Engineer: The target is the molybdopterin synthase sulfur carrier subunit from Planctomycetota.

Target sequence: MQHLSDADRRRGRQTHLAPRPVPRAGLRPHARTGRPPQETHSRSGIIMIFHVRLFARARDLGGADHAALDLPNGATVADMRRRLVALHPQLADLAGKCAVAVDAEFADDNRVLTEGAEIALLPPVSGG

Starting binder: MSEEEIKEKIKEILYKYKDEFGLSEEDIEEYAEIVFEFYEEIMGKGLDDEEKLEKAIKKLLEKWAKWLKQ

Computed backbone of the complex, before any changes:
Amino acid sequence: MQHLSDADRRRGRQTHLAPRPVPRAGLRPHARTGRPPQETHSRSGIIMIFHVRLFARARDLGGADHAALDLPNGATVADMRRRLVALHPQLADLAGKCAVAVDAEFADDNRVLTEGAEIALLPPVSGG
Amino acid sequence: MSEEEIKEKIKEILYKYKDEFGLSEEDIEEYAEIVFEFYEEIMGKGLDDEEKLEKAIKKLLEKWAKWLKQ
Repeated sequence: MQHLSDADRRRGRQTHLAPRPVPRAGLRPHARTGRPPQETHSRSGIIMIFHVRLFARARDLGGADHAALDLPNGATVADMRRRLVALHPQLADLAGKCAVAVDAEFADDNRVLTEGAEIALLPPVSGG
Repeated sequence: MSEEEIKEKIKEILYKYKDEFGLSEEDIEEYAEIVFEFYEEIMGKGLDDEEKLEKAIKKLLEKWAKWLKQ
């Protein structure tokens, strides 16, 4: 009976647990209810595709010399490594060991990726 | 500057750091190929700036060495 009664009766706004299925009845873009398409453009085009050039062992394990990654604009190199491993689990052991270049300069994991960035993943030799 | 000259420059730089990073002869050959491909495909004409190339290689080895020691 500890503190349960407190949350029950007040404005226990922990109700954010309930999902809000807001159906996009806006299948009709014509509905124009004060939303110009440009404003919703950020919504419809929020996925940024980054192409990561895979070198040496990363290319072998990835099965291609590039990987396409969906990341939000503003993602970091660290986010890129996580997404790469999520999409290519065979790179899990290697991806963290690779040096990363962004626009031809080696970058730390906190470097922010912008649209159009050229990304390269360069593994050390000791793993392969 | 020819491709062979650039590759040899990369190897010379790698040899400079060989003992510091514990590189074998085989490591140097493989790393030189990786660095050369990277510069050819991504950086392009930056390879004729030797100071920039050496700084880039040293940063590369520093990032790799963290994992080599583990």

Analyst: The structures and binding effects, however plausible, are computed rather than measured.

Engineer: The first trial puts Glu41Ile+Leu68Val into the binder. Should it bind worse than the parent, meaning the best design so far?

Analyst: No, it is predicted to bind about the same. Ile41 trades a salt bridge with target Arg53 for packing against Arg53 and Phe55, perhaps an even exchange. Val68 loses only a glancing touch on target Ser126.

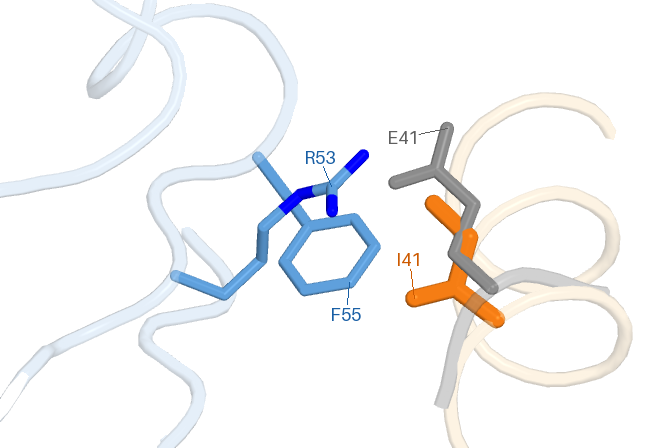
Glu41Ile near target Arg53 and Phe55, with the old side chain gray, the new one orange and target residues blue. Throughout, dashed lines are the polar contacts of just the one model drawn; the description keeps to bonds found in a majority of the models.

Engineer: Should I expect Glu37Leu to boost binding?

Analyst: No, expect a decline. Glu37, in the binder's second helix, lies against target Phe55 and pairs with target Arg59. Leucine cannot make that salt bridge, a likely cause, though the variant has no reliable pose to inspect.

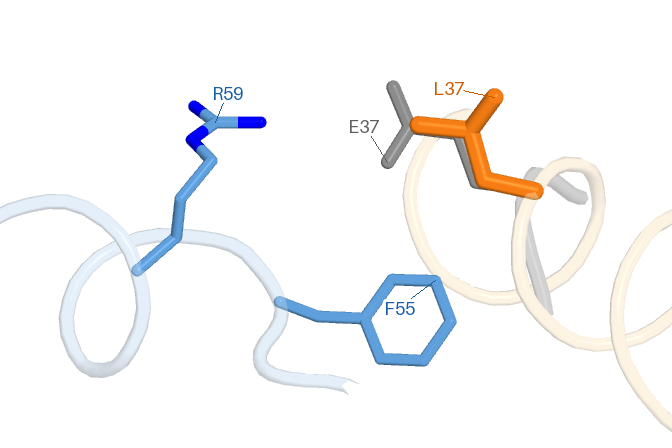
Glu37Leu beside target Phe55 and Arg59.

Engineer: What does Glu37Tyr+Met43Ile+Trp64Leu do to affinity?

Analyst: It reduces predicted affinity, and the binder shifts. Tyr37 meets target Arg53 and Phe55 but lacks the salt bridge, and Ile43 leaves target Ala104. Trp64 rested on target Leu122, Pro123 and Pro124 and hydrogen-bonded to the Leu122 backbone; Leu64 sits against Phe106 instead. Any of these could contribute.

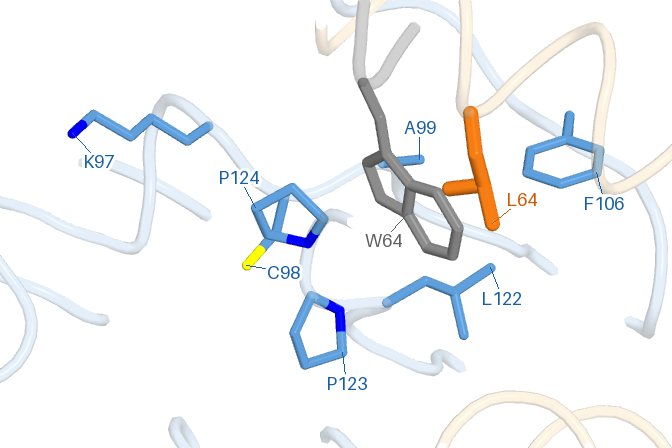
Trp64Leu with target Phe106, Leu122, Pro123 and Pro124.

Engineer: Should Tyr31Ala+Leu60His bind worse than the parent?

Analyst: Yes, it is predicted to be worse, with no dependable pose. Tyr31 covered target Pro124 and Val125, while Leu60, in the third helix, met target Ala99, Phe106 and Leu122. Polar histidine may suit that greasy patch poorly, but this trial cannot separate the replacements.

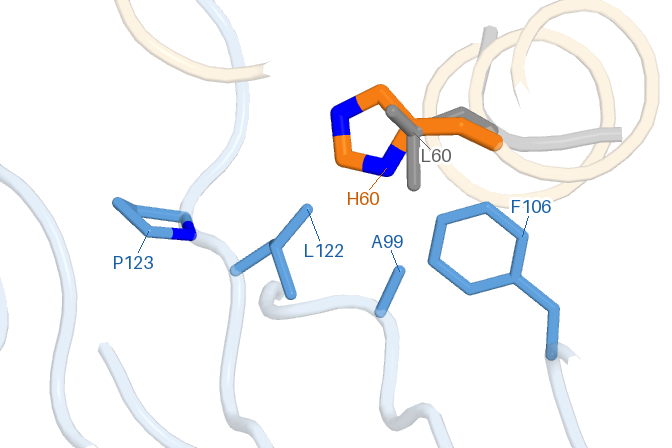
Leu60His among target Ala99, Phe106 and Leu122.

Engineer: Is a boost likely from Glu30Leu+Ala56Ile?

Analyst: No, expect essentially no change. Binder position 30 still contacts target Val125, and position 56 still contacts target Phe106. The more hydrophobic side chains find no new partners.

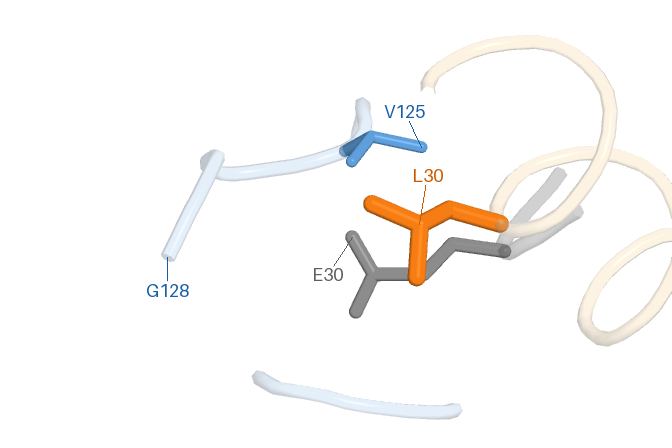
Glu30Leu near target Val125 and Gly128.

Engineer: How does Tyr39Phe+Met43Lys+Leu68Met affect affinity?

Analyst: It leaves predicted affinity about the same. Lys43 lies against target Ala104 as methionine did, and neither Phe39 nor Met68 steadily engages the target. Binder Ala56 loses touch with target Phe106, at no evident cost.

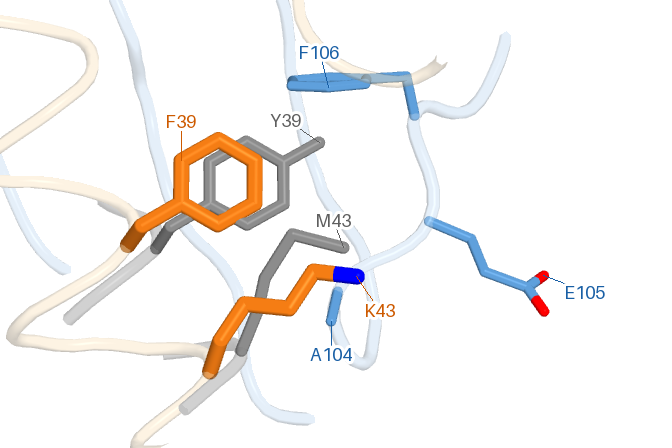
Met43Lys and Tyr39Phe with target Ala104, Glu105 and Phe106.

Engineer: Would Glu30Asp+Leu60Asp bind worse than the parent?

Analyst: Yes, far worse in the prediction, and without a trustworthy pose. Asp30 shortens a side chain that met target Val125. I suspect Asp60 more, since burying a charge against target Ala99, Phe106 and Leu122 is costly, but neither replacement is isolated.

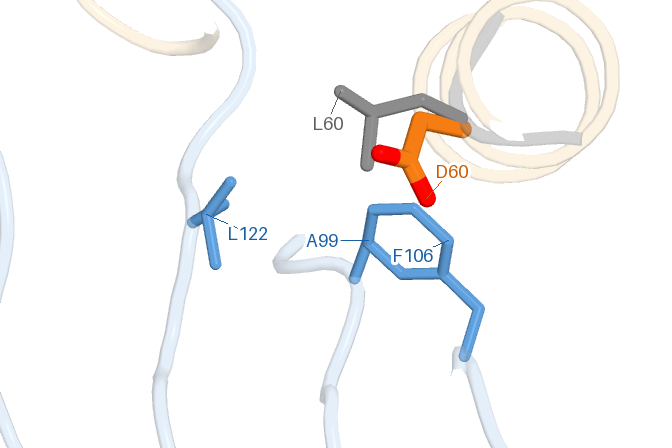
Leu60Asp, laid onto the parent's pose, with target Ala99, Phe106 and Leu122.

Engineer: Should I expect a boost from Lys59Arg in the binder?

Analyst: Yes, a boost is predicted, and this becomes the parent. Lys59 had no lasting target contact. Arginine lies against target Phe106 and forms a salt bridge with Asp108. Its broad, flat, charged tip probably suits an aromatic ring beside an acid.

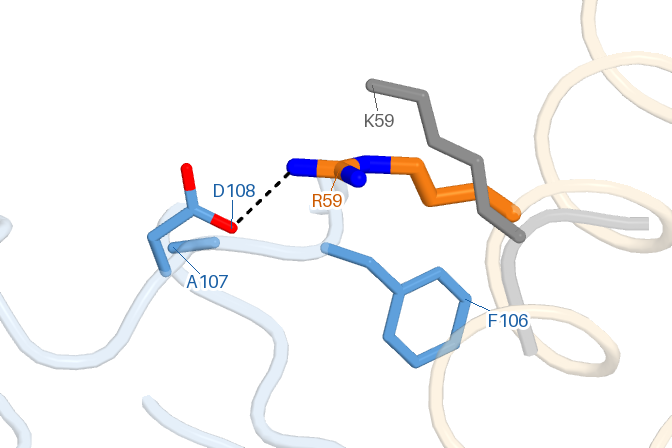
Binder Lys59Arg with target Phe106, Ala107 and Asp108.

Engineer: What does Glu37Tyr alone do to affinity?

Analyst: It sharply reduces predicted affinity. In a different pose, tyrosine contacts target Arg53, Phe55 and Ala120 and hydrogen-bonds to Glu118. Those contacts apparently cannot make up for the original arrangement, with its salt bridge to target Arg59.

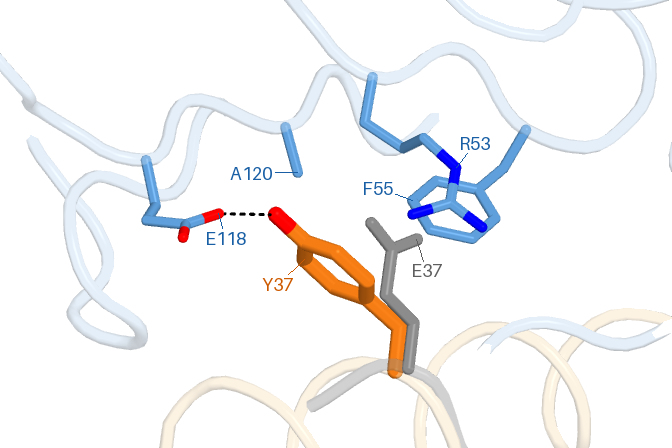
Glu37Tyr in the variant's pose, with target Arg53, Phe55, Glu118 and Ala120.

Engineer: Should the binder's Arg59Leu variant bind worse than the parent?

Analyst: Yes, it is predicted to be much worse. Leucine only grazes target Phe106 and cannot pair with Asp108, and binder Lys63 loses its own bridge to Asp108. The site seems to reward arginine's reach and charge together.

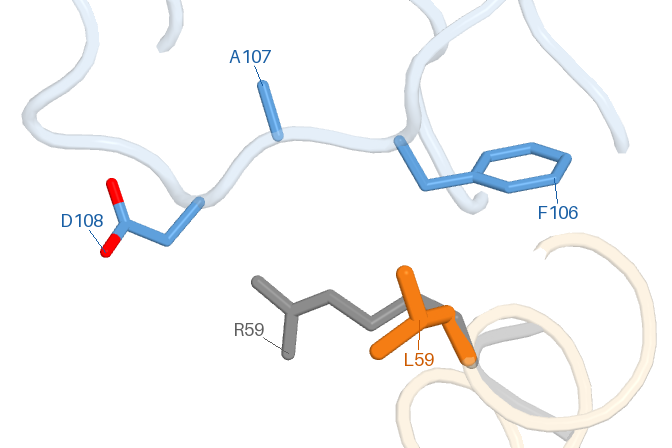
Binder Arg59Leu with target Phe106, Ala107 and Asp108.

Engineer: Will Phe38Tyr+Ile42Met+Ala56Leu boost binding?

Analyst: Yes, a gain is predicted, so all three carry forward. Tyr38 keeps the ring against target Phe55, Ala101 and Leu122, leaves Phe106 and hydrogen-bonds to the Ala104 backbone. Position 42 moves off target Phe55, Glu118 and Ala120, settling on Asp103 and Ala104. Leu56 presses on target Phe106, which alanine only brushed. No single replacement can take the credit.

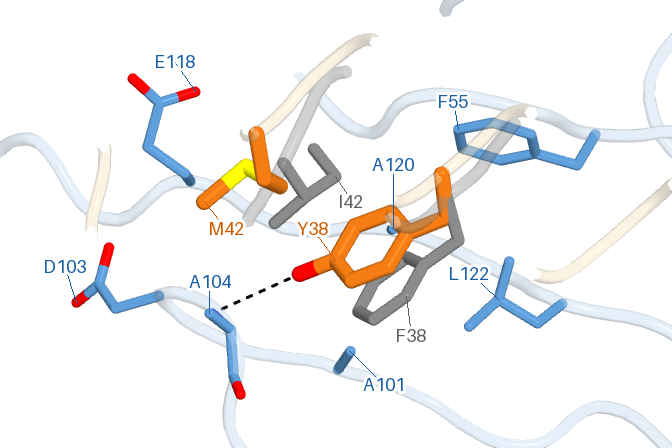
Phe38Tyr and Ile42Met with target Phe55, Ala101, Asp103, Ala104 and Leu122.

Engineer: What happens to affinity with Ile34Ala?

Analyst: Predicted affinity falls. Binder Ile34 sat against target Ala56, whereas alanine just skims target Val125. The smaller side chain probably leaves a gap.

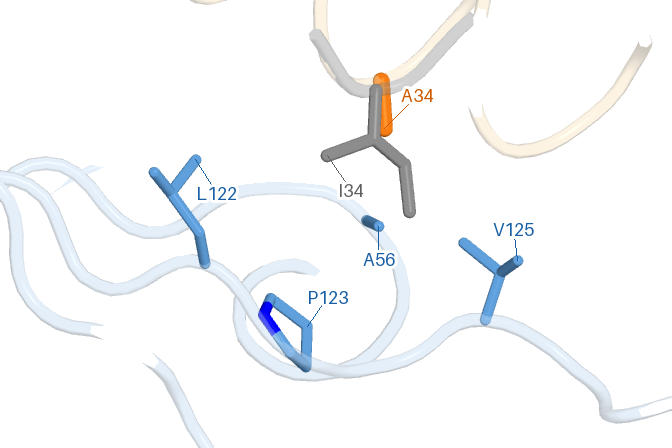
Ile34Ala with target Ala56, Leu122 and Val125.

Engineer: Should Glu26Ala+Leu56Gly bind worse than the parent?

Analyst: Yes, it is expected to be worse. Position 26 has no steady target contact either way. Gly56 nearly loses target Phe106, and binder Tyr38 loses its hydrogen bond to target Ala104. Glycine seems the likelier cause, as it removes packing and can loosen a helix.

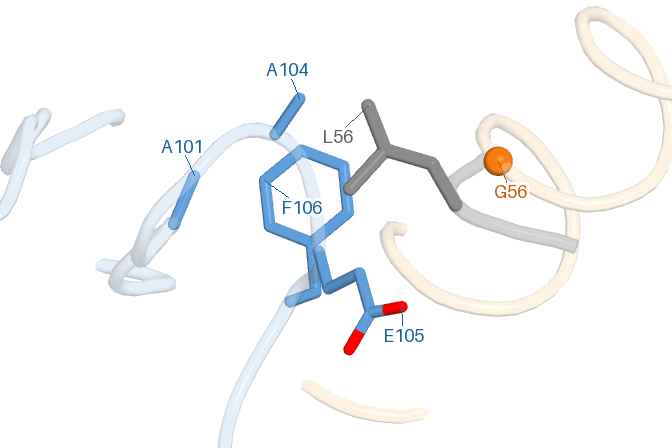
Leu56Gly near target Ala104 and Phe106.

Engineer: Should I expect Glu26Arg+Tyr31Ser to boost binding?

Analyst: Yes, a boost is predicted, making this the parent. The replaced residues' contacts do not explain it. Arg26 has no steady partner, and Ser31 gives up tyrosine's packing on target Pro124 and Val125 and its hydrogen bond to the Val125 backbone. Resettling may help: binder Asp27, Ile34 and Leu60 now meet target Val125, Leu122 and Phe106, respectively, although Tyr38 leaves target Ala104.

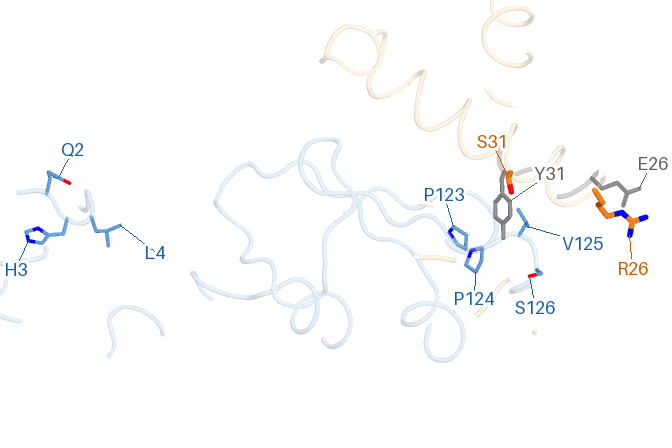
Tyr31Ser and Glu26Arg with target Pro124, Val125 and Ser126.

Engineer: What does Lys63Leu do to affinity?

Analyst: It lowers predicted affinity. Leucine keeps lysine's contacts with target Ala99 and Phe106 but loses the salt bridge to Asp108, which points to the charge as what matters.

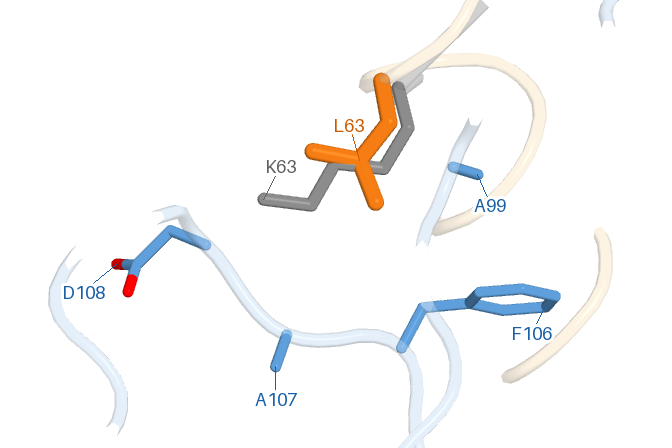
Lys63Leu with target Ala99, Phe106 and Asp108.

Engineer: Would Asp27Val+Tyr38Phe bind worse than the parent?

Analyst: No, it is predicted to bind better, and both carry forward. Val27 gives target Val125 a nonpolar neighbor in place of an acid. Phe38 regains target Phe106, dropping a hydroxyl that had already lost its bond to the target. Binder Arg26 now hydrogen-bonds to the backbone of target Ser126, and Met42 moves from target Ala104 onto Arg53 and Phe55. Either replacement could be responsible.

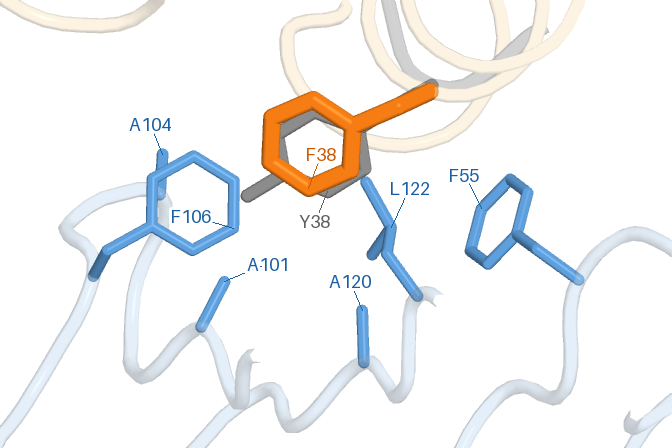
Tyr38Phe among target Phe55, Ala101, Phe106, Ala120 and Leu122.

Engineer: Is a boost likely from Lys55Arg?

Analyst: No, expect about the same binding. Neither side chain at binder position 55 steadily contacts the target, so the parent stays.

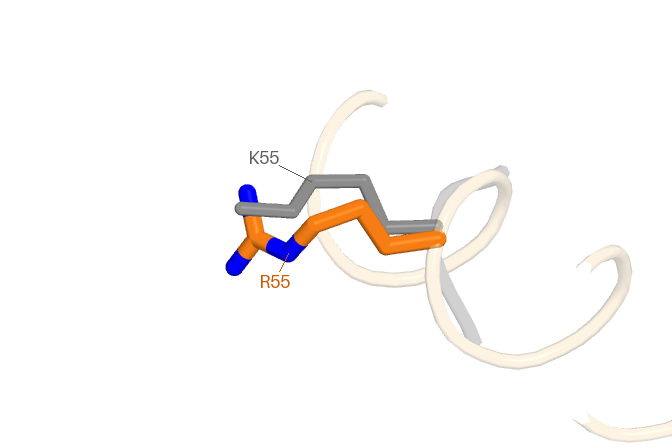
Lys55Arg, with no target residue close enough to be drawn.

Engineer: Which design is best overall?

Analyst: The one from the Asp27Val+Tyr38Phe trial, predicted to bind far better than the start, with a confidently modelled interface. Relative to the start, it carries Glu26Arg+Asp27Val+Tyr31Ser+Ile42Met+Ala56Leu+Lys59Arg.

Final binder: MSEEEIKEKIKEILYKYKDEFGLSERVIEESAEIVFEFYEEMMGKGLDDEEKLEKLIKRLLEKWAKWLKQ

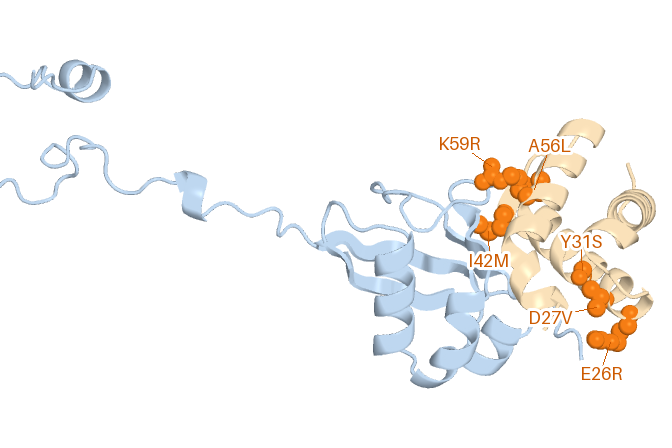
The final complex, with the target pale blue, the binder pale orange and side chains that differ from the start as orange spheres.

Engineer: So what does this target want from a binder?

Analyst: The predictions favor a hydrophobic center with matched charges around it. Binder Phe38 and Leu60 cover target Phe106 and Leu122, supported by nonpolar bulk from Ile34, Met42 and Leu56. Binder Trp64 lies along target Leu122 to Pro124 and bonds to the backbone, while Val27 meets target Val125. The individual roles of positions 27, 38, 42, 56, 60 and 64 are less certain, because they change only alongside others.

Single replacements give firmer evidence. The predictions favor glutamate at binder position 37, facing target Arg59, and lysine at 63, paired with target Asp108. They also favor arginine at binder position 59, which in the final model lies against target Phe106 and hydrogen-bonds to its backbone. They argue against swapping these charges for hydrophobic side chains or shrinking Ile34 and, more tentatively, against a polar residue at 60 or glycine at 56.